The surface this antibody Fv covers on bacterial acyl carrier protein is a largely helical patch, with hydrophobic side chains flanked by acidic ones and a short loop alongside. Every structure and outcome below comes from computer modelling, so treat them as plausible predictions that no experiment has checked.

Target: MELEKLKEIIARELQHVKKEEITEDSRFVEDLNADSLDIVQIIMGIEEEFGIEIPEEASFQIKTVGEAHKAILKALGK

Starting binder: VH: QVQLVQSGAEVKKPGSSVKVSCKASGYIFKIYNYEWVRQAPGQGLEWMGIIRLVRGKTDYNQRFKGRVTITADESTSTAYMELSSLRSEDTAVYYCARGGYGVRTYLPLWGQGTLVTVSS VL: DIVMTQTPLSLSVTPGQPASISCRSSQSLLNKSGINALHWYLQKPGQSPQLLIYEASNRASGVPDRFSGSGSGTDFTLKISRVEAEDVGVYYCMQRLESPATFGQGTKLEIK

Here is the predicted structure of the unmutated complex.
């Protein structure tokens, strides 16, 4: 559930990325061609959707979709 | 280096306007929010408003509605606060501050302050 | 507007002794994510405010561990375990649960 919603958010913010192409191993910069503004917009979309705050330090460590998924689960207490 | 540098002190007459600038350097300007806080001599801190550059709304303290305008120029990495119809009680130091992105509500980075004196 | 009340308004502390500052809000500052939207700032003489504690209990980067924050809901406390000369200034709590953001009146800390 969280992972599928995360993929929806990513595909919404990255206009040429299809949800079906996204895996947990996908790298935001190298595979999905995200720049720093894109990454902030994705994080903001996550925070809005899930009603959470991802610590800024953790945001710097997020390189893959799987890492973003783990940060969401941690912020939700899961 | 990461900093906010504000424009210099101003002396204004009642009824006029003032526009204070706040130039960011050392980081990507457009991913953050910018807020304004003022402090009258010998008094505490008073929040004036926020401009949110990535998404969200500019929001003002209703005490100032109609008199305060907060804007930003991304090409110069500069935020602005304009206060119109100045009164003597608007004499204060005006601070800009950078918030975090997203839902972060604390203010980790502050400008040096700009003294605005309103006197006849 | 949410009213923030600080006590005491002034503190005079012998170096090396602890200090404690209370901040009370007119309503709960706990948001829907379980985070207290309460932050502490220090304004040293002649300087801009600086962030000390965010979200009630987290120390900002570079803040010494002698500073700690605690509390939830409406009652919050900032503690300094051993006051040093560099800690002089005015301490403010700020709520960000609702617009407009509001500050407490400030607590002036002096060395005696």
């Amino acid at each position: 559930m969280e992972l599928e919603k995360l993929k929806e958010i990513i595909a919404r913010e990255l206009q040429h990325v299809k949800k079906e192409e996204i895996t947990e191993d996908s790298r935001f910069v190298e595979d999905l061609n995200a720049d720093s503004l894109d990454i902030v917009q994705i994080i903001m979309g996550i925070e809005e959707e899930f009603g959470i705050e991802i610590p800024e330090e953790a945001s710097f460590q997020i390189k893959t979709v799987g890492e973003a998924h783990k940060a969401i689960l941690k912020a939700l207490g899961k | 280096q990461v900093q906010l540098v504000q424009s210099g002190a101003e002396v204004k007459k009642p009824g006029s306007s003032v526009k204070v600038s706040c130039k960011a350097s050392g980081y990507i300007f457009k991913i953050y929010n910018y807020e304004w806080v003022r402090q009258a001599p010998g008094q505490g801190l008073e929040w004036m408003g926020i401009i949110r550059l990535v998404r969200g709304k500019t929001d003002y303290n209703q005490r100032f509605k109609g008199r305060v305008t907060i804007t930003a120029d991304e090409s110069t990495s500069t935020a602005y606060m304009e206060l119109s119809s100045l009164r003597s009680e608007d004499t204060a130091v005006y601070y800009c501050a950078r918030g975090g992105y997203g839902v972060r509500t604390y203010l980790p980075l502050w400008g040096q302050g700009t003294l605005v004196t309103v006197s006849s | 507007d949410i009213v923030m009340t600080q006590t005491p308004l002034s503190l005079s502390v012998t170096p090396g002794q602890p200090a404690s500052i209370s901040c009370r809000s007119s309503q709960s500052l706990l948001n829907k994510s379980g985070i207290n939207a309460l932050h502490w700032y220090l304004q040293k003489p002649g300087q801009s405010p600086q962030l000390l504690i965010y979200e009630a209990s987290n120390r900002a980067s570079g803040v010494p561990d002698r500073f700690s924050g605690s509390g939830s809901g409406t009652d919050f406390t900032l503690k300094i375990s051993r006051v040093e000369a560099e800690d002089v200034g005015v301490y403010y709590c700020m709520q960000r649960l609702e617009s407009p953001a509001t500050f407490g009146q400030g607590t002036k800390l002096e060395i005696k």

H: and L: mark the binder's heavy and light chains, and unprefixed residues belong to the target. Numbering is sequential along each chain. Each mutant is built on and compared with the incumbent, the best design so far.

## Mutant 1: L:Ser33Ile

All told, the L:Ser33Ile variant is predicted to bind more strongly. In CDR-L1, serine hydrogen-bonds to the backbone of Gly51. Isoleucine gives that up to lie along Gly51, Ile52 and Glu53 in the target's loop. L:Ile35 also reaches Glu53, while H:Tyr101 loses Ile43. The broader packing probably outweighs the lost hydrogen bond, and this becomes the incumbent.

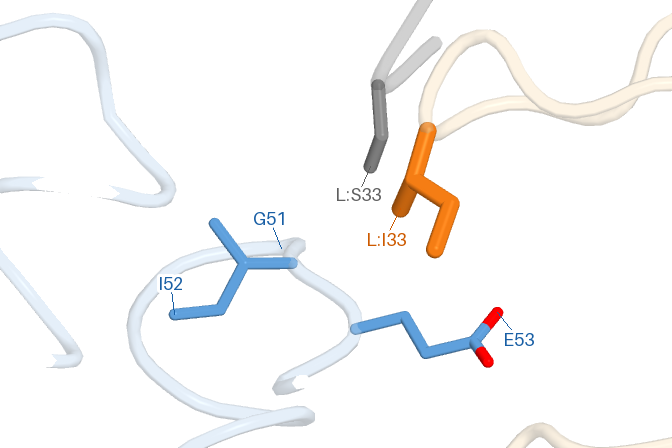
L:Ser33Ile beside Gly51, Ile52 and Glu53, with the old side chain gray, the new one orange and target residues blue. In every panel, a dashed line is a polar contact in that particular model; some don't hold up in repeat predictions, and the text doesn't count them.

## Mutant 2: H:Ile28Val

What H:Ile28Val does to modelled binding is leave it about as is. Either side chain only grazes Ser36 from CDR-H1, so the missing carbon apparently contributes little. The incumbent stays.

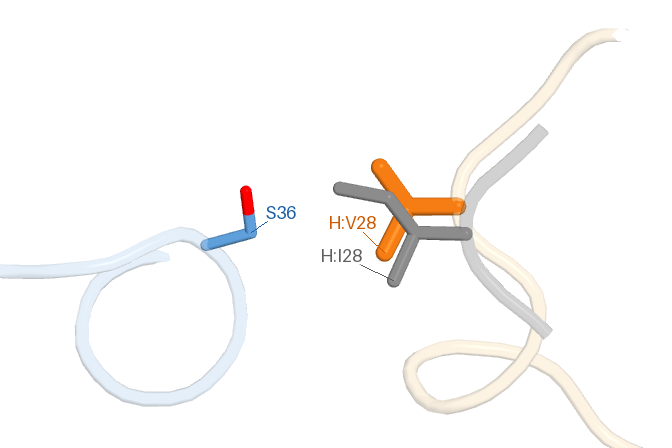
H:Ile28Val beside the target's Ser36.

## Mutant 3: H:Ile31Leu

In predicted binding, H:Ile31Leu makes the binder inferior to the incumbent. Both isomers contact Ser36, Leu37 and Val40 from CDR-H1, but with leucine, H:Val54 loses Gln41 and H:Val103 loses Glu47. Moving the side chain's branch point may disturb how the neighboring loops sit. Isoleucine is kept.

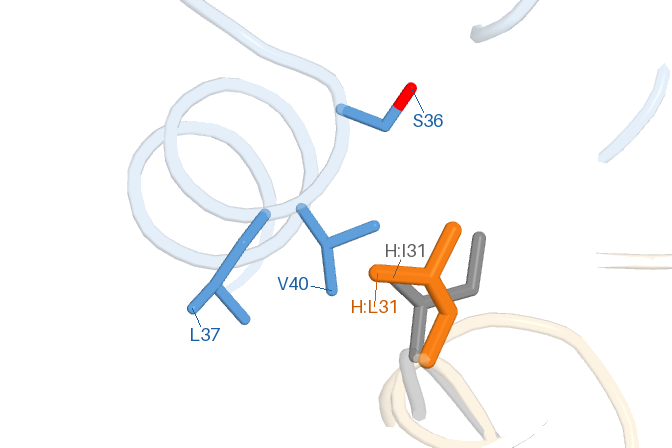
H:Ile31Leu with the target's Ser36, Leu37 and Val40.

## Mutant 4: H:Arg55Leu

H:Arg55Leu weakens computed binding. Although near the like-charged Arg12, this CDR-H2 arginine forms salt bridges with Glu13 and Glu48 and rests against Met44. Leucine cannot pair with the acids and hardly reaches Met44. The H:Val54 contact with Gln41 and the H:Val103 contact with Glu47 also go. A new hydrogen bond from H:Tyr32 to Glu56 seems too little compensation, and arginine stays.

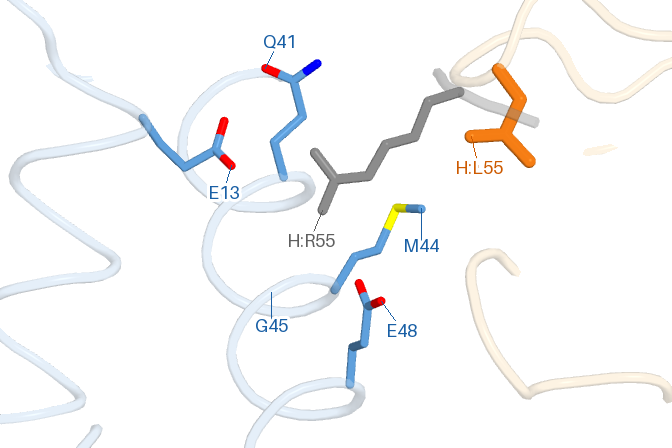
H:Arg55Leu with the target's Glu13, Met44 and Glu48.

## Mutant 5: H:Arg104Gly

Compared with the incumbent, the binder carrying H:Arg104Gly shows a large loss of predicted affinity. From CDR-H3, arginine pairs with Glu47, leans on Glu53 and hydrogen-bonds to the Ile54 backbone. With glycine, the binder cannot be placed reliably. Losing that anchor is the likely cause, perhaps along with a floppier loop. The mutation is dropped.

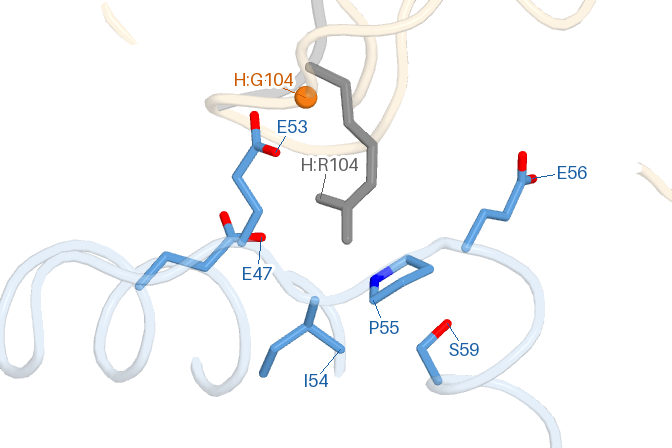
H:Arg104Gly with the target's Glu47, Glu53 and Ile54.

## Mutant 6: H:Val54Ile

Of the incumbent and the H:Val54Ile variant, neither is predicted to be the better binder. This CDR-H2 valine touches Leu37, Val40, Gln41 and Met44, and isoleucine keeps all but Gln41. Extra hydrophobic bulk appears to buy nothing, so the incumbent stands.

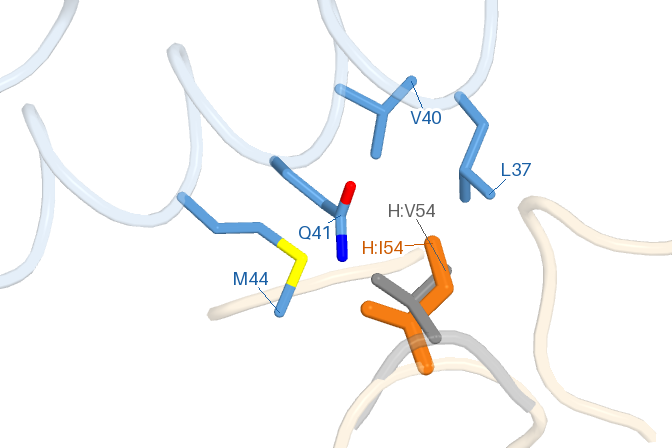
H:Val54Ile with the target's Leu37, Val40, Gln41 and Met44.

## Mutant 7: H:Val54Thr + H:Arg104Lys

All told, the H:Val54Thr + H:Arg104Lys variant is expected to bind more strongly. Threonine, shaped like valine but polar, keeps Met44 and trades the other packing for a backbone hydrogen bond with Gln41. Lysine preserves the positive charge and arginine's contacts with Glu47, Glu53 and Ile54.

Elsewhere, H:Lys30 gains a salt bridge to Asp35, and H:Tyr32 packs against and hydrogen-bonds to Glu56. H:Arg55 loses its bridge to Glu13, and H:Val103 its packing against Glu47. Neither mutation is tested alone, so the credit cannot be divided. Both enter the new incumbent.

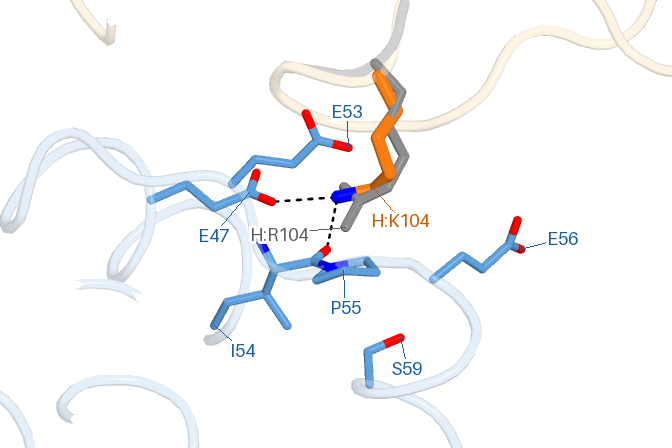
H:Arg104Lys with the target's Glu47, Glu53 and Ile54.

## Mutant 8: H:Lys104His + L:Glu55His

What H:Lys104His + L:Glu55His does to predicted binding is weaken it sharply. No dependable pose emerges. Histidine is shorter than lysine and mostly neutral, so it probably cannot sustain the Glu47 salt bridge. The CDR-L2 mutation removes an acid near Glu53, but its effect cannot be separated out. Neither is kept.

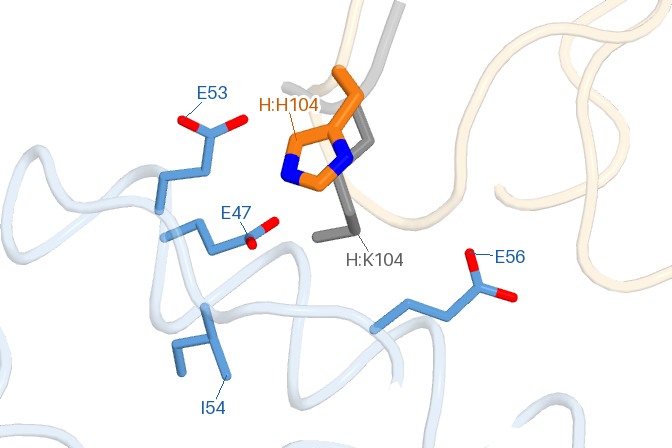
H:Lys104His with the target's Glu47, Glu53, Ile54 and Glu56.

## Mutant 9: H:Tyr101Val

In modelled binding, H:Tyr101Val leaves the binder far inferior to the incumbent. The CDR-H3 tyrosine covers Val40, Ile43 and Met44 and hydrogen-bonds to Ser59. Valine retains only Val40 of these, adding Phe60 and a backbone hydrogen bond with Glu56. H:Tyr32 lets go of Glu56, though H:Val103 regains packing against Glu47. Valine looks too small for this hydrophobic patch, and tyrosine stays.

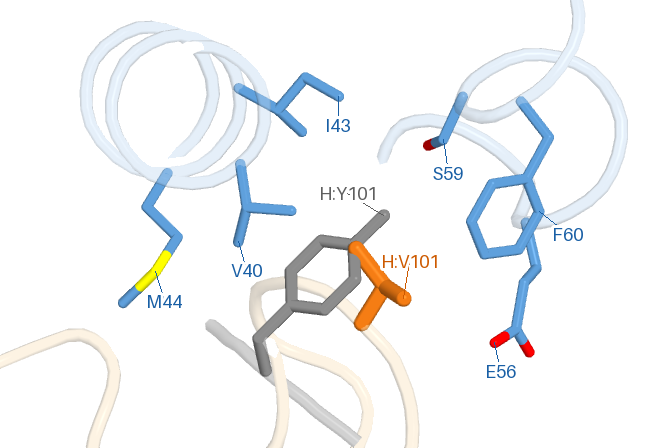
H:Tyr101Val with the target's Val40, Ile43, Met44, Glu56, Ser59 and Phe60.

## Mutant 10: H:Val103Asn

H:Val103Asn strengthens predicted binding. In CDR-H3, valine has a backbone hydrogen bond with Glu47 and touches Glu53, whereas asparagine sits against Met44. H:Thr54 picks up Val40, H:Tyr101 exchanges Met44 for packing against Ser59 and Phe60, and H:Tyr32 loses its hold on Glu56. The amide shows no hydrogen bond of its own, so the gain may come from the loops settling differently. This is the new incumbent.

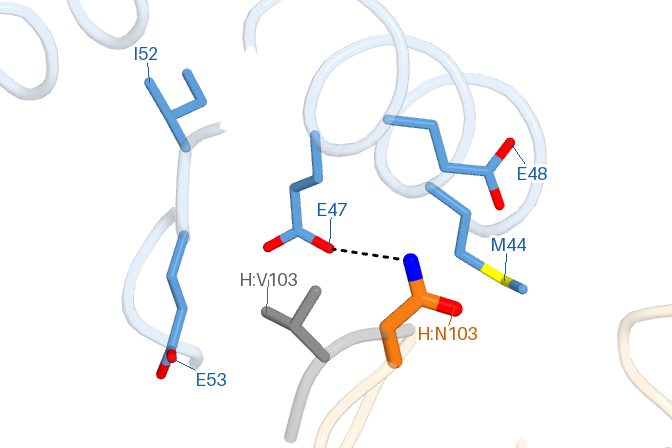
H:Val103Asn with the target's Met44, Glu47 and Glu53.

## Mutant 11: H:Ile28Val

Compared with the updated incumbent, the binder carrying H:Ile28Val shows essentially no change in computed affinity. Both residues still just brush Ser36, which suggests the position remains peripheral. Isoleucine stays.

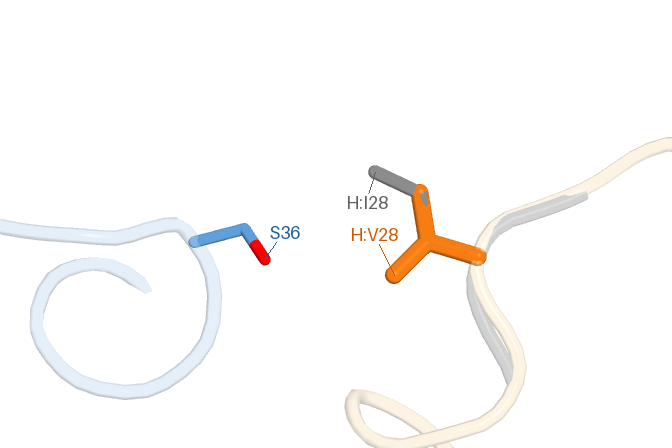
H:Ile28Val next to the target's Ser36.

## Mutant 12: H:Tyr101Asn

Of the incumbent and the H:Tyr101Asn variant, the better predicted binder is the incumbent. Tyrosine now spans Val40, Ile43, Glu56, Ser59 and Phe60. Asparagine touches Glu56, makes a backbone hydrogen bond with it and hydrogen-bonds to Ser59, but abandons the hydrophobic residues. H:Thr54 loses Val40 too. Polar contacts apparently cannot replace the ring, which is retained.

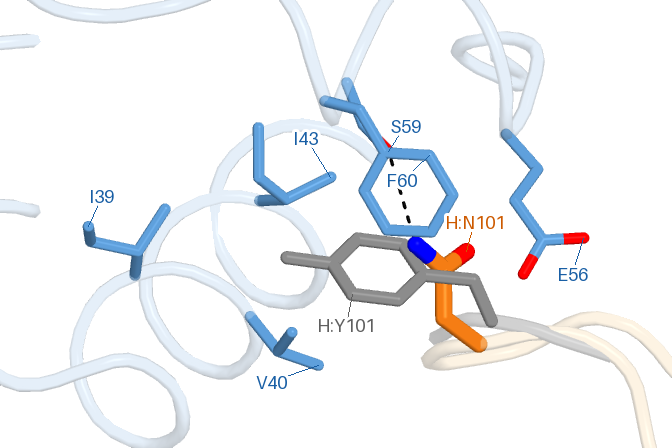
H:Tyr101Asn with the target's Val40, Ile43, Glu56, Ser59 and Phe60.

## Mutant 13: H:Tyr32Gly

All told, the H:Tyr32Gly variant is predicted to bind far more weakly. Its placement on the target is uncertain. This CDR-H1 tyrosine only skims Glu56 and Phe60, so direct contacts do not explain the drop. The ring may support the surrounding loops, or glycine may loosen the backbone. Tyrosine stays.

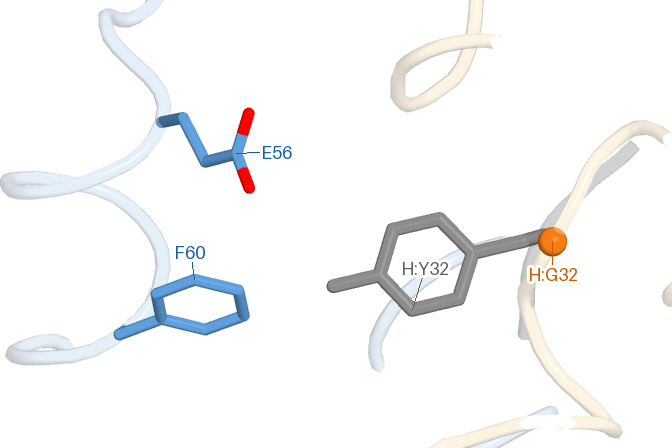
H:Tyr32Gly laid onto the incumbent's pose, with the target's Glu56 and Phe60.

## Mutant 14: L:Ile35Leu

What L:Ile35Leu does to expected binding is leave it much the same. Both isomers rest against Glu53 from CDR-L1, a contact that seems indifferent to branching. The incumbent stands.

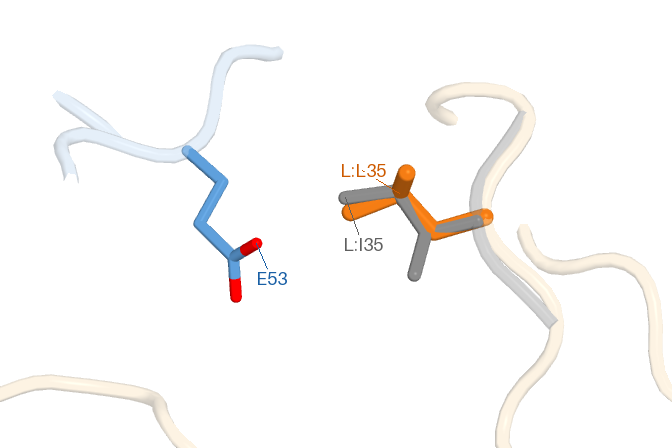
L:Ile35Leu beside the target's Glu53.

## Mutant 15: L:Ile35Arg

In predicted binding, L:Ile35Arg puts the binder on par with the incumbent. Arginine keeps isoleucine's packing against Glu53 and adds a salt bridge to it. The cost of desolvating and ordering a long charged side chain may cancel that attraction. Isoleucine is kept.

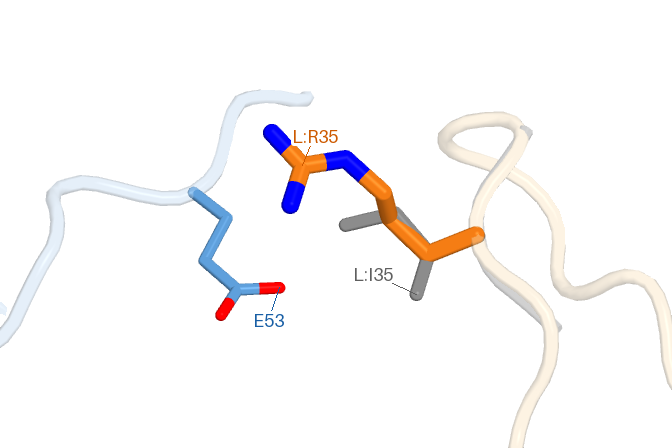
L:Ile35Arg beside the target's Glu53.

## Mutant 16: L:Glu55Arg

L:Glu55Arg weakens modelled binding. The CDR-L2 glutamate sits near the like-charged Glu53, and arginine replaces that repulsion with packing and a salt bridge. However, L:Ile35 loses Glu53, L:Ile33 loses Ile52 and H:Thr54 loses Val40. The bulkier residue probably displaces more useful contact than it supplies, and glutamate stays.

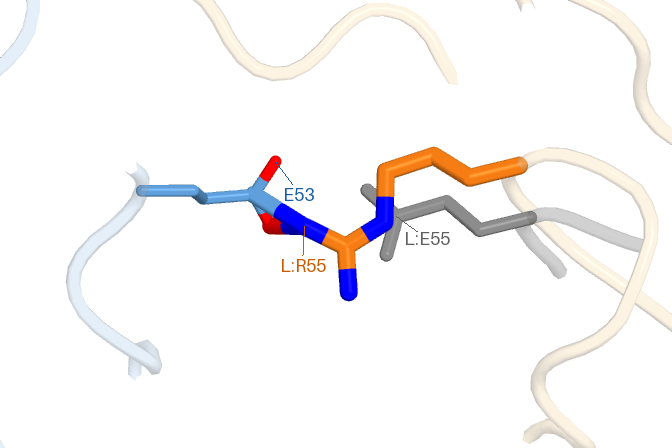
L:Glu55Arg beside the target's Glu53.

## What this target wants

The best design overall is mutant 10, carrying L:Ser33Ile + H:Val54Thr + H:Val103Asn + H:Arg104Lys. It is predicted to bind far better than the start, with a confidently modelled interface.

Final binder: VH: QVQLVQSGAEVKKPGSSVKVSCKASGYIFKIYNYEWVRQAPGQGLEWMGIIRLTRGKTDYNQRFKGRVTITADESTSTAYMELSSLRSEDTAVYYCARGGYGNKTYLPLWGQGTLVTVSS VL: DIVMTQTPLSLSVTPGQPASISCRSSQSLLNKIGINALHWYLQKPGQSPQLLIYEASNRASGVPDRFSGSGSGTDFTLKISRVEAEDVGVYYCMQRLESPATFGQGTKLEIK

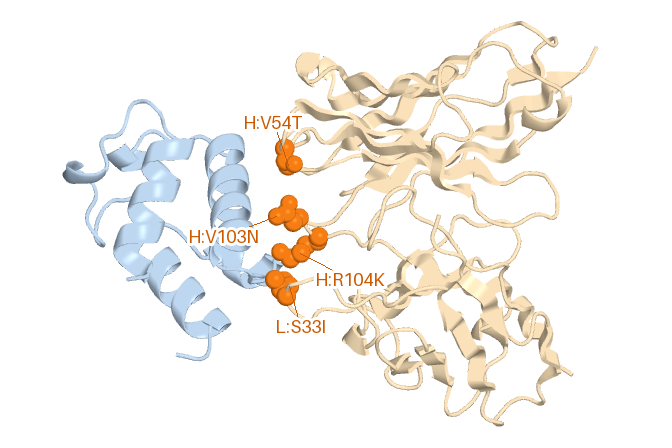
The final complex, with the target pale blue, the binder pale orange and side chains that differ from the start as orange spheres.

The predictions favor a hydrophobic center bordered by positive charges. At the center, they prefer the large ring of H:Tyr101 over Val40, Ile43 and Phe60, with beta-branched H:Ile31 against Ser36 and Val40. Compact polar residues, H:Thr54 and H:Asn103, fit beside Met44. Around these, they favor lysine or arginine at H:104 for Glu47 and H:Arg55 for Glu48, while H:Lys30 pairs with Asp35. Along the Gly51 to Glu53 loop, isoleucine is preferred to serine at L:33.

H:28 and L:35 tolerate the substitutions tried. The models argue against shrinking H:Tyr101 or H:Tyr32, removing the charge at H:55 or H:104, and adding a salt bridge to Glu53 at the expense of the packing around it.